The target is an NAD(P)-binding domain-containing protein from Actinomyces radicidentis.

Target sequence: MKLVVIGATGATGRRVVTQALERGDEVTAYVRSLYKMEDLVGTEGLRVIPGVAEDAERMTTTMEGADAVVVALGPAQTPATFLRCDLMQHALPAIRTAMVRAGVRRLVVLSAWGVGETARAASLPLRIGFATLMRAVYTDHEAAEAPLRAADDVDLTTVHPVMLTDDAEEAPVEVVPFEELAPITRPEQVSRGAVATALLDAAHDPRTIGQRLVVHPAR

Starting binder sequence: DDDDDEEEMKELQKEFRKVTEEFLRKLKERGDFSAKFMKKFAYLFRRIIRAFDDNDPEGVRKLLKQLRKFLDDGGDDDDDSIAKIFAID

A model of the two together, with the target as the first chain:
Amino acid sequence: MKLVVIGATGATGRRVVTQALERGDEVTAYVRSLYKMEDLVGTEGLRVIPGVAEDAERMTTTMEGADAVVVALGPAQTPATFLRCDLMQHALPAIRTAMVRAGVRRLVVLSAWGVGETARAASLPLRIGFATLMRAVYTDHEAAEAPLRAADDVDLTTVHPVMLTDDAEEAPVEVVPFEELAPITRPEQVSRGAVATALLDAAHDPRTIGQRLVVHPAR
Amino acid sequence: DDDDDEEEMKELQKEFRKVTEEFLRKLKERGDFSAKFMKKFAYLFRRIIRAFDDNDPEGVRKLLKQLRKFLDDGGDDDDDSIAKIFAID
């Protein structure tokens, strides 16, 4: 598959790139800061293109001939992000514009469990956390993602992991459509490696189009 | 007795929201918290959610008191900052 990865320098996005290459995919990593990918430059099957997620013209050229776009953007991991976040509201419209211009329909977006309707599976104490601590980030995601769901020019999957961890231990995960999700009442974590796998599996599986996929620890 | 437990848990949920909103207010005023502060906050937050799930109002009340005192004291001194506690990539 020919993949374009937006947010490729982030912790999950970098894992998406390396796992995609291991699967034999061709990867174009679209990155704001080329120096963060310098250790991977020259890797067979990998092209690294510098640019910002608001540059629809450059992204259009980058996406030409691609089979799918994977978005693994995340806000800066600072306390200020709890107060205000508009990253996805600026990025996703430009990405959609570029995809339409390039003739690419397949879009997989890293979201989070608690965004939009996925919050309904959470207990009320967890939803308090979503509505207070994560309000800025989750509101940004939903505001950006909802128009894409309503659109008929993208084939969207959103992937909603529970809390992410960098732990090296690979615990089994389940990836389920939100409609099949049992309530979650405790804090749970999944590795960024497992989430990268879920994003790539979704990109390779057209049956996931239109789905909100939740990633949580296996039972 | 089930009605009393349900009423108590509803009041504790309101207190939990108030404490988390107080955290956000303090963050807005200060601009940042130390890495040690944020780790302790996340630890207490997760334990409160677990106590709610265990249907343990005494545990919730005790942990909420600890969290409020922690917020009022401004936490421990520490030069480091951390943002990964609730981060999304």
């Amino acid at each position: 598959m020919k993949l374009v990865v937006i947010g490729a320098t982030g912790a999950t996005g970098r894992r998406v790139v390396t796992q995609a290459l291991e699967r034999g995919d061709e990867v174009t990593a679209y990155v704001r800061s080329l120096y963060k990918m310098e250790d991977l430059v020259g890797t067979e099957g990998l092209r690294v293109i510098p640019g910002v997620a608001e540059d629809a013209e450059r992204m259009t050229t980058t996406m030409e001939g691609a089979d799918a776009v994977v978005v693994a953007l995340g806000p800066a991991q600072t306390p200020a992000t709890f107060l205000r976040c508009d990253l996805m509201q600026h990025a996703l419209p430009a990405i959609r514009t570029a995809m339409v211009r390039a003739g690419v329909r397949r879009l997989v977006v890293l979201s989070a469990w608690g965004v939009g309707e996925t919050a309904r599976a959470a207990s009320l104490p967890l939803r308090i956390g979503f509505a207070t601590l994560m309000r800025a980030v989750y509101t940004d995601h939903e505001a950006a993602e909802a128009p894409l769901r309503a659109a008929d020019d993208v084939d969207l999957t959103t992937v909603h992991p529970v809390m992410l961890t960098d732990d090296a231990e690979e615990a089994p995960v389940e990836v389920v459509p939100f409609e099949e999700l049992a309530p979650i009442t405790r804090p749970e974590q999944v590795s960024r490696g497992a989430v990268a796998t879920a994003l790539l599996d979704a990109a390779h599986d057209p049956r996931t189009i239109g789905q909100r996929l939740v990633v949580h620890p296996a039972r | 007795d089930d009605d009393d437990d349900e009423e108590e848990m509803k009041e504790l949920q309101k207190e939990f929201r108030k404490v988390t909103e107080e955290f956000l207010r303090k963050l807005k005023e200060r601009g940042d918290f130390s890495a040690k502060f944020m780790k302790k906050f996340a630890y207490l937050f997760r334990r409160i959610i677990r106590a709610f799930d265990d249907n343990d109002p005494e545990g919730v009340r005790k942990l909420l008191k600890q969290l409020r005192k922690f917020l009022d004291d401004g936490g421990d001194d520490d030069d480091d900052s951390i943002a990964k506690i609730f981060a999304i990539d």

All structures and changes in binding described here are predictions, not measurements.

## Design 1

The binder takes Met38Leu in helix 2 and Phe86Leu in helix 4. The starting design has no reliable placement on the target, so neither original residue has known contacts. Here the pair lowers predicted binding. The variant is also unplaced, leaving the drop unexplained, and the start remains the working design.

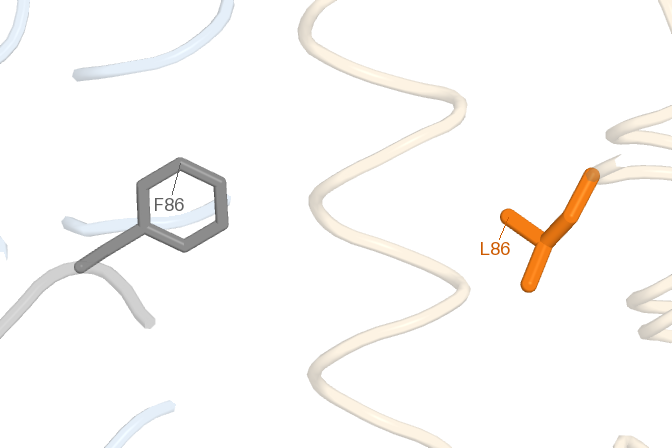
Phe86Leu, with the old binder overlaid on the new pose, the old side chain gray and the new one orange; target residues, blue in close-ups, are too distant to appear. Each close-up shows one of several predicted models, with close polar atoms joined by dashes; the description keeps to bonds found in a majority of the models.

## Design 2

Leu27Ile alters a helix 1 residue whose partners are undetermined. If the binder takes on this mutation, its engagement with the target will likely be preserved. The isomer keeps the same size and greasiness but brings no dependable pose, and Leu27 stays.

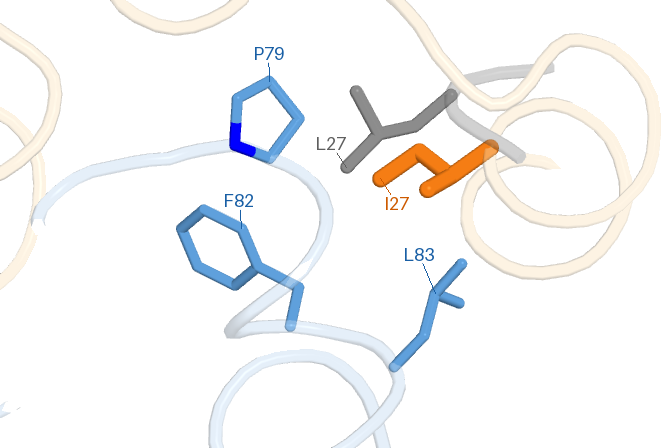
Leu27Ile with target Pro79, Phe82 and Leu83.

## Design 3

Asp53Phe replaces a helix 2 acid, with no assignable contacts, by an aromatic ring. In silico, affinity declines relative to the working design. Losing the charge may matter, but the docking is too uncertain to tell. Asp53 is kept.

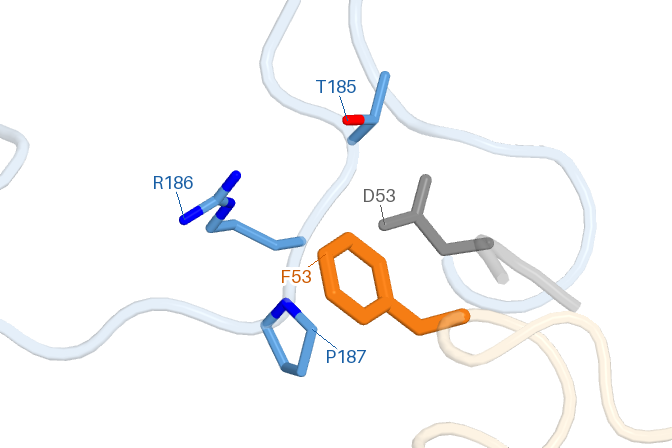
Asp53Phe with target Thr185, Arg186 and Pro187.

## Design 4

Ile88Leu falls in the binder's terminal loop, where contacts are unresolved. With the working design as the baseline, predicted affinity holds level. This conservative swap leaves the placement unsettled and is not adopted.

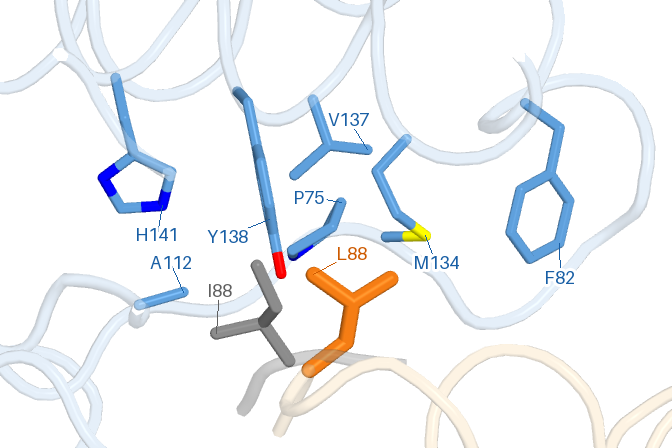
Ile88Leu with target residues including Phe82, Met134 and Tyr138.

## Design 5

Ile88Leu returns with Met38Gln in helix 2, neither position having established partners. Here the mutations keep predicted binding steady, still without a trustworthy pose. Since Ile88Leu alone is neutral, the polar glutamine appears to matter little in this background. Neither is retained.

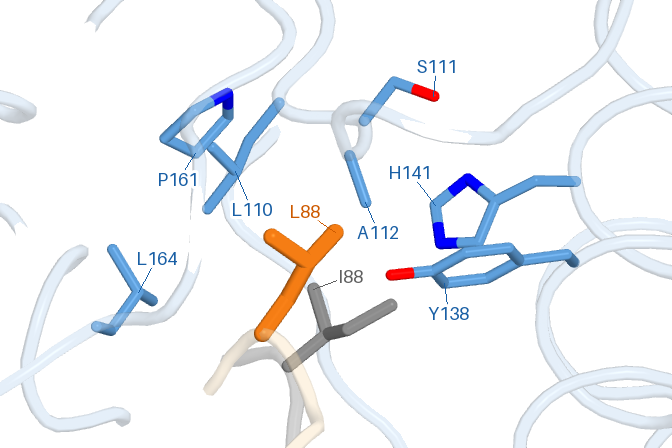
Ile88Leu with target residues including Tyr138, His141 and Leu164.

## Design 6

Asp32Leu removes an acid from a loop and Phe86Glu adds one to helix 4; what the originals touch is unknown. With both, engagement will likely be preserved. Net charge is the same, no convincing pose emerges, and the working design stands.

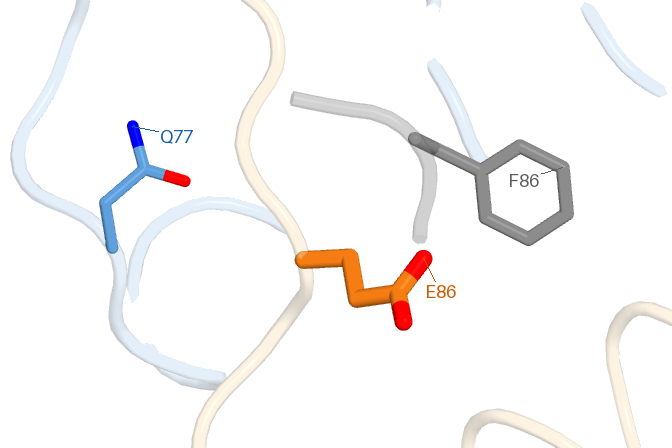
Phe86Glu with target Gln77, the old binder overlaid on the new pose.

## Design 7

Met38Leu and Phe52Ile alter two helix 2 hydrophobes with undefined contacts. In silico, affinity falls below that of the working design, and both are dropped. Met38Leu also features in design 1, but it is never tested alone, and no reliable interface is available to explain either decline.

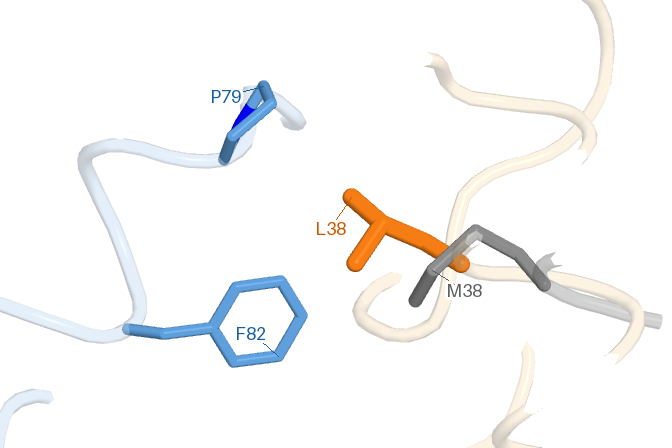
Met38Leu with target Pro79 and Phe82.

## Design 8

Ile88Val shortens the terminal loop residue, whose partners remain unknown. Against the working design, predicted affinity stays at baseline. The pose is still uncertain, and the three aliphatic side chains tried here seem interchangeable. Ile88 stays.

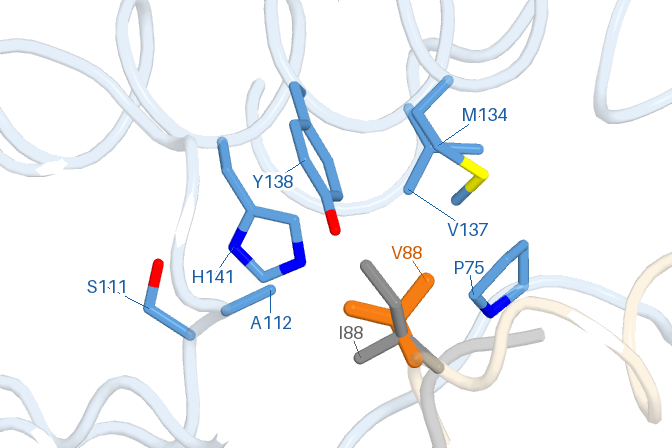
Ile88Val with target residues including Met134, Val137 and Tyr138.

## Design 9

Phe23Leu and Leu27Asn change residues a turn apart on helix 1, neither with assignable contacts. Here the pair lowers predicted binding and is discarded. A smaller hydrophobic face could be responsible, though there is no credible pose to check this against.

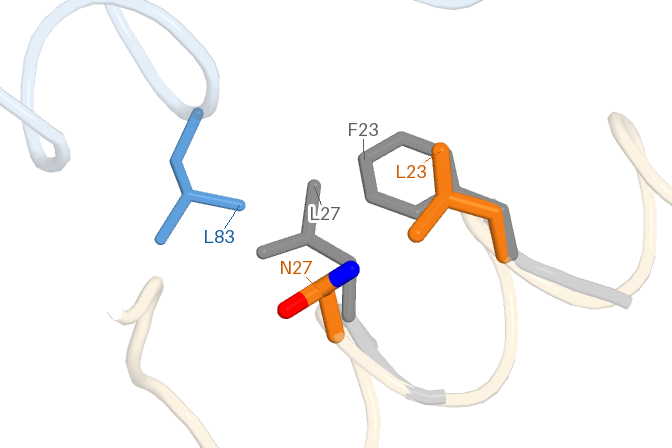
Leu27Asn and Phe23Leu with target Leu83, the old binder overlaid on the new pose.

## Design 10

Arg46Asn replaces a long, positive helix 2 side chain of unknown contacts with a short, neutral one. If the binder takes on this mutation, its engagement will likely be greatly enhanced. A well-defined pose appears, with Asn46 resting on target Pro187. That proline follows target Arg186, so the binder's arginine may have been too bulky or too positive for this loop. This becomes the working design.

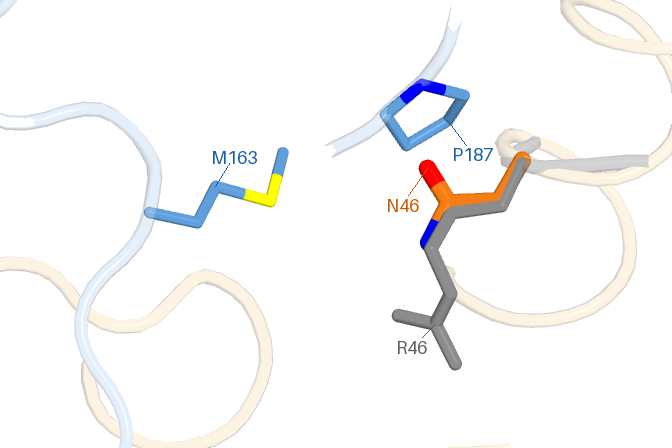
Arg46Asn with target Met163 and Pro187.

## Design 11

Gln13Leu in helix 1 accompanies Arg50Asn in helix 2. Gln13 lies against target Leu124, while Arg50 touches target Pro187 and sits near the like charge of Arg186. In silico, affinity improves greatly over the working design.

Leu13 covers target Leu124, Pro125 and Ile128, and Asn50 packs and hydrogen-bonds with target Arg186. Binder Arg17 settles on target Thr132, away from the repulsion of Arg135, while binder Ala87 leaves target Leu164. Fuller hydrophobic coverage and relief of charge repulsion plausibly both help, though their shares cannot be separated. Both mutations are carried forward.

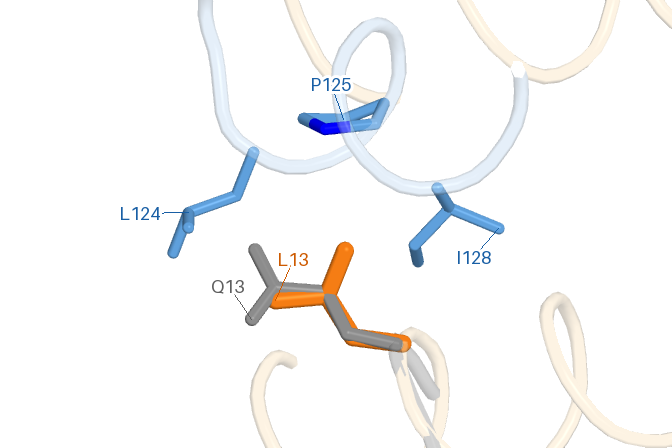
Gln13Leu with target Leu124, Pro125 and Ile128.

## Design 12

Thr20Asn changes a helix 1 residue lying on target Thr132 and Leu133, and Ala42Met enlarges a helix 2 residue with no consistent contact. With the working design as the baseline, the pair raises predicted affinity.

Asn20 keeps both partners and adds a hydrogen bond to target Thr132, while Met42 only grazes target Leu133 and Met163. The pose shifts, bringing binder Leu24 onto target Phe82 and binder Met38 onto target Pro79. Binder Arg17, Ala83 and Phe86 lose target Thr132, Gln77 and Phe82, respectively. The gain may come from the hydrogen bond, the reseating or both. The two mutations join the working design.

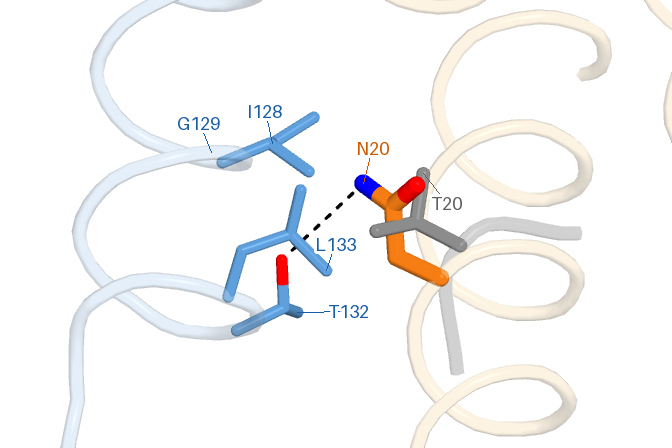
Thr20Asn with target Ile128, Gly129, Thr132 and Leu133.

## Design 13

Phe16Leu trims a helix 1 residue packed against target Pro125 and Ile128, and Gly31Pro stiffens a loop position with no lasting contact. Here the mutations keep predicted binding steady.

Leu16 holds the same partners, suggesting that a ring is not essential, and Pro31 brushes target Pro79. As the pose moves, binder Met42 gains packing on target Leu133 and binder Leu24 loses target Phe82, changes that may cancel. Neither mutation is kept.

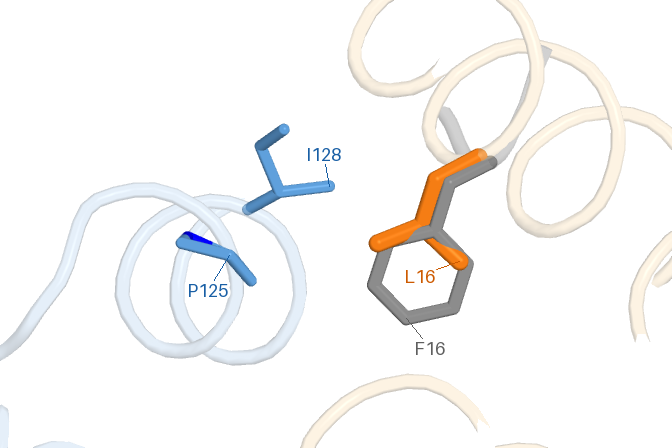
Phe16Leu with target Pro125 and Ile128.

## Design 14

Lys28Ile in helix 1 is paired with Asn46Leu in helix 2. Lys28 leans on target Leu83, and Asn46 on target Pro187. With these mutations, engagement will likely be impaired.

Ile28 still meets target Leu83 and Leu46 reaches target Met163 as well as Pro187, but binder Met38 loses target Pro79. The added hydrophobic bulk may disturb the seating, although the contacts do not show which mutation is responsible. The working design is unchanged.

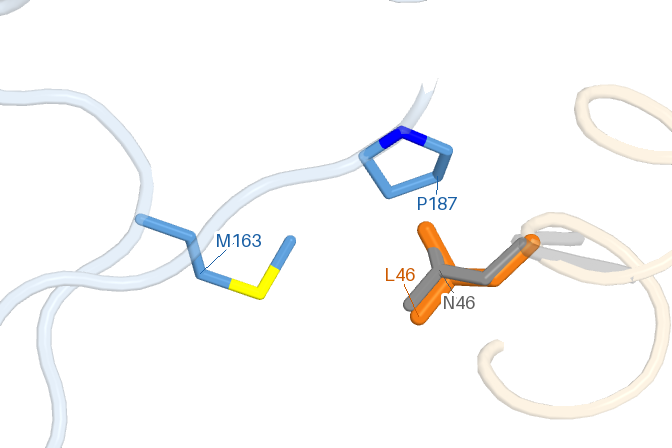
Asn46Leu with target Met163 and Pro187.

## Design 15

Ile49Ala shortens a helix 2 residue that spans target Pro125, Leu126 and Pro187. It comes with Gly74Ala, at a loop position with no stable target contact. In silico, affinity declines relative to the working design.

Ala49 retains only target Pro187, and Ala74 stays off the interface. The hydrogen bond from binder Asn20 to target Thr132 disappears, as does binder Leu24's packing on target Phe82. A cavity at position 49 is the likelier cause, though an indirect loop effect is possible. Both are set aside.

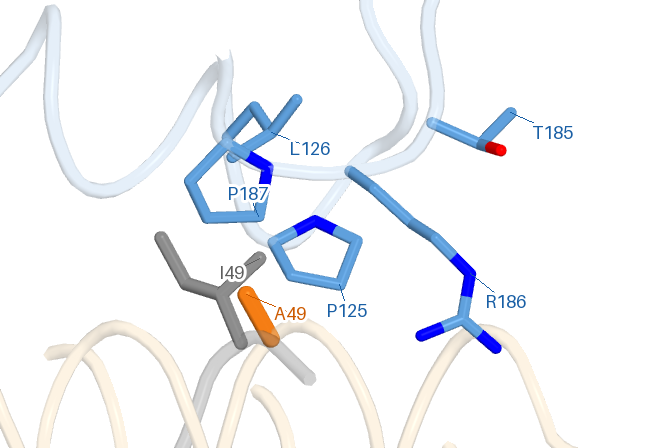
Ile49Ala with target Pro125, Leu126, Thr185, Arg186 and Pro187.

## Design 16

Phe23Ile in helix 1 is combined with Asp53Ile in helix 2. Phe23 packs against target Phe82 and Leu133. Asp53 nestles against target Thr185 and Arg186, hydrogen-bonding to the first and forming a salt bridge with the second. Against the working design, the pair lowers predicted affinity.

Ile23 makes no steady contact, and Ile53 keeps the packing but loses the polar bonds. The pose shifts, separating binder Met38 from target Pro79 and binder Asn50 from its packing on target Arg186. Either mutation could account for the decline, and design 3 also points to a preference for aspartate at 53. Neither is adopted.

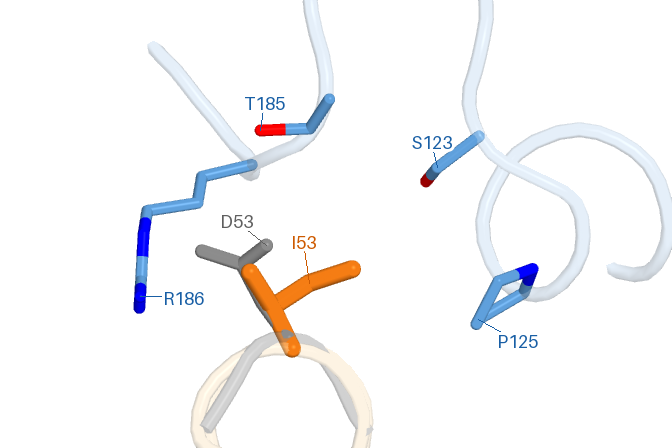
Asp53Ile with target Ser123, Pro125, Thr185 and Arg186.

## Design 17

Glu21Tyr changes a helix 1 residue that skims target Thr132 and Arg135, and Asp54Arg reverses a helix 2 charge that forms a salt bridge with target Arg186. Here the pair keeps predicted binding steady.

Tyr21 packs on target Thr132, Arg54 finds no stable partner, and binder Asn50 stops packing on target Arg186. The new aromatic contact may offset the lost salt bridge, or both positions may matter little. Neither is carried forward.

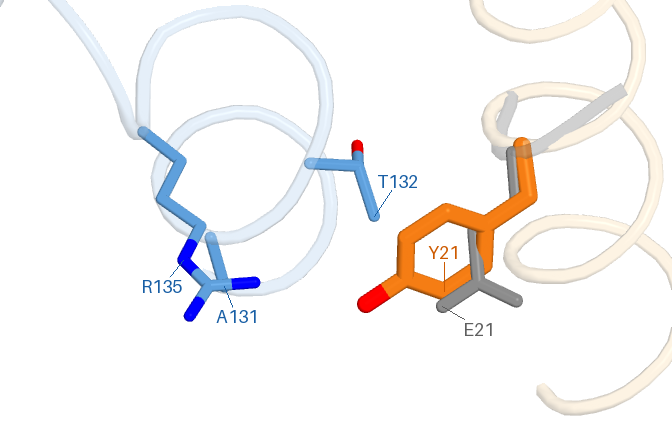
Glu21Tyr with target Ala131, Thr132 and Arg135.

## What the target wants

The best design overall is design 12, carrying Gln13Leu, Thr20Asn, Ala42Met, Arg46Asn and Arg50Asn. It has a confidently modelled interface and far better predicted binding than the start.

Final binder sequence: DDDDDEEEMKELLKEFRKVNEEFLRKLKERGDFSAKFMKKFMYLFNRIINAFDDNDPEGVRKLLKQLRKFLDDGGDDDDDSIAKIFAID

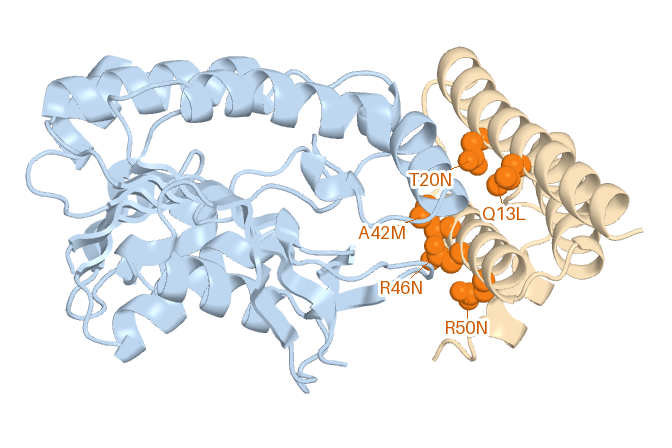
The final complex, with the target pale blue, the binder pale orange and side chains that differ from the start as orange spheres.

The predictions favor a hydrophobic face built from binder helices 1 and 2. Leu13, Phe16, Ile49 and Phe52 cover the target's Leu124 to Ile128 stretch. Phe23, Leu24, Leu27 and Met38 cover the patch formed by target Pro79, Phe82 and Leu83, while Phe23, Phe41 and Phe45 meet target Leu133. Within this face, Asn20 supplies a hydrogen bond to target Thr132. Leucine appears tolerated at binder position 16, but designs that shrink 23 or 49 fare worse, albeit always with a second mutation.

Facing the target's Thr185 to Pro187 loop, the predictions favor short, neutral polar residues at binder positions 46 and 50 and an acid at 53; the salt bridge from 54 seems more negotiable. They argue against arginine at 46, probably also at 50, and against hydrophobic replacements for Asp53.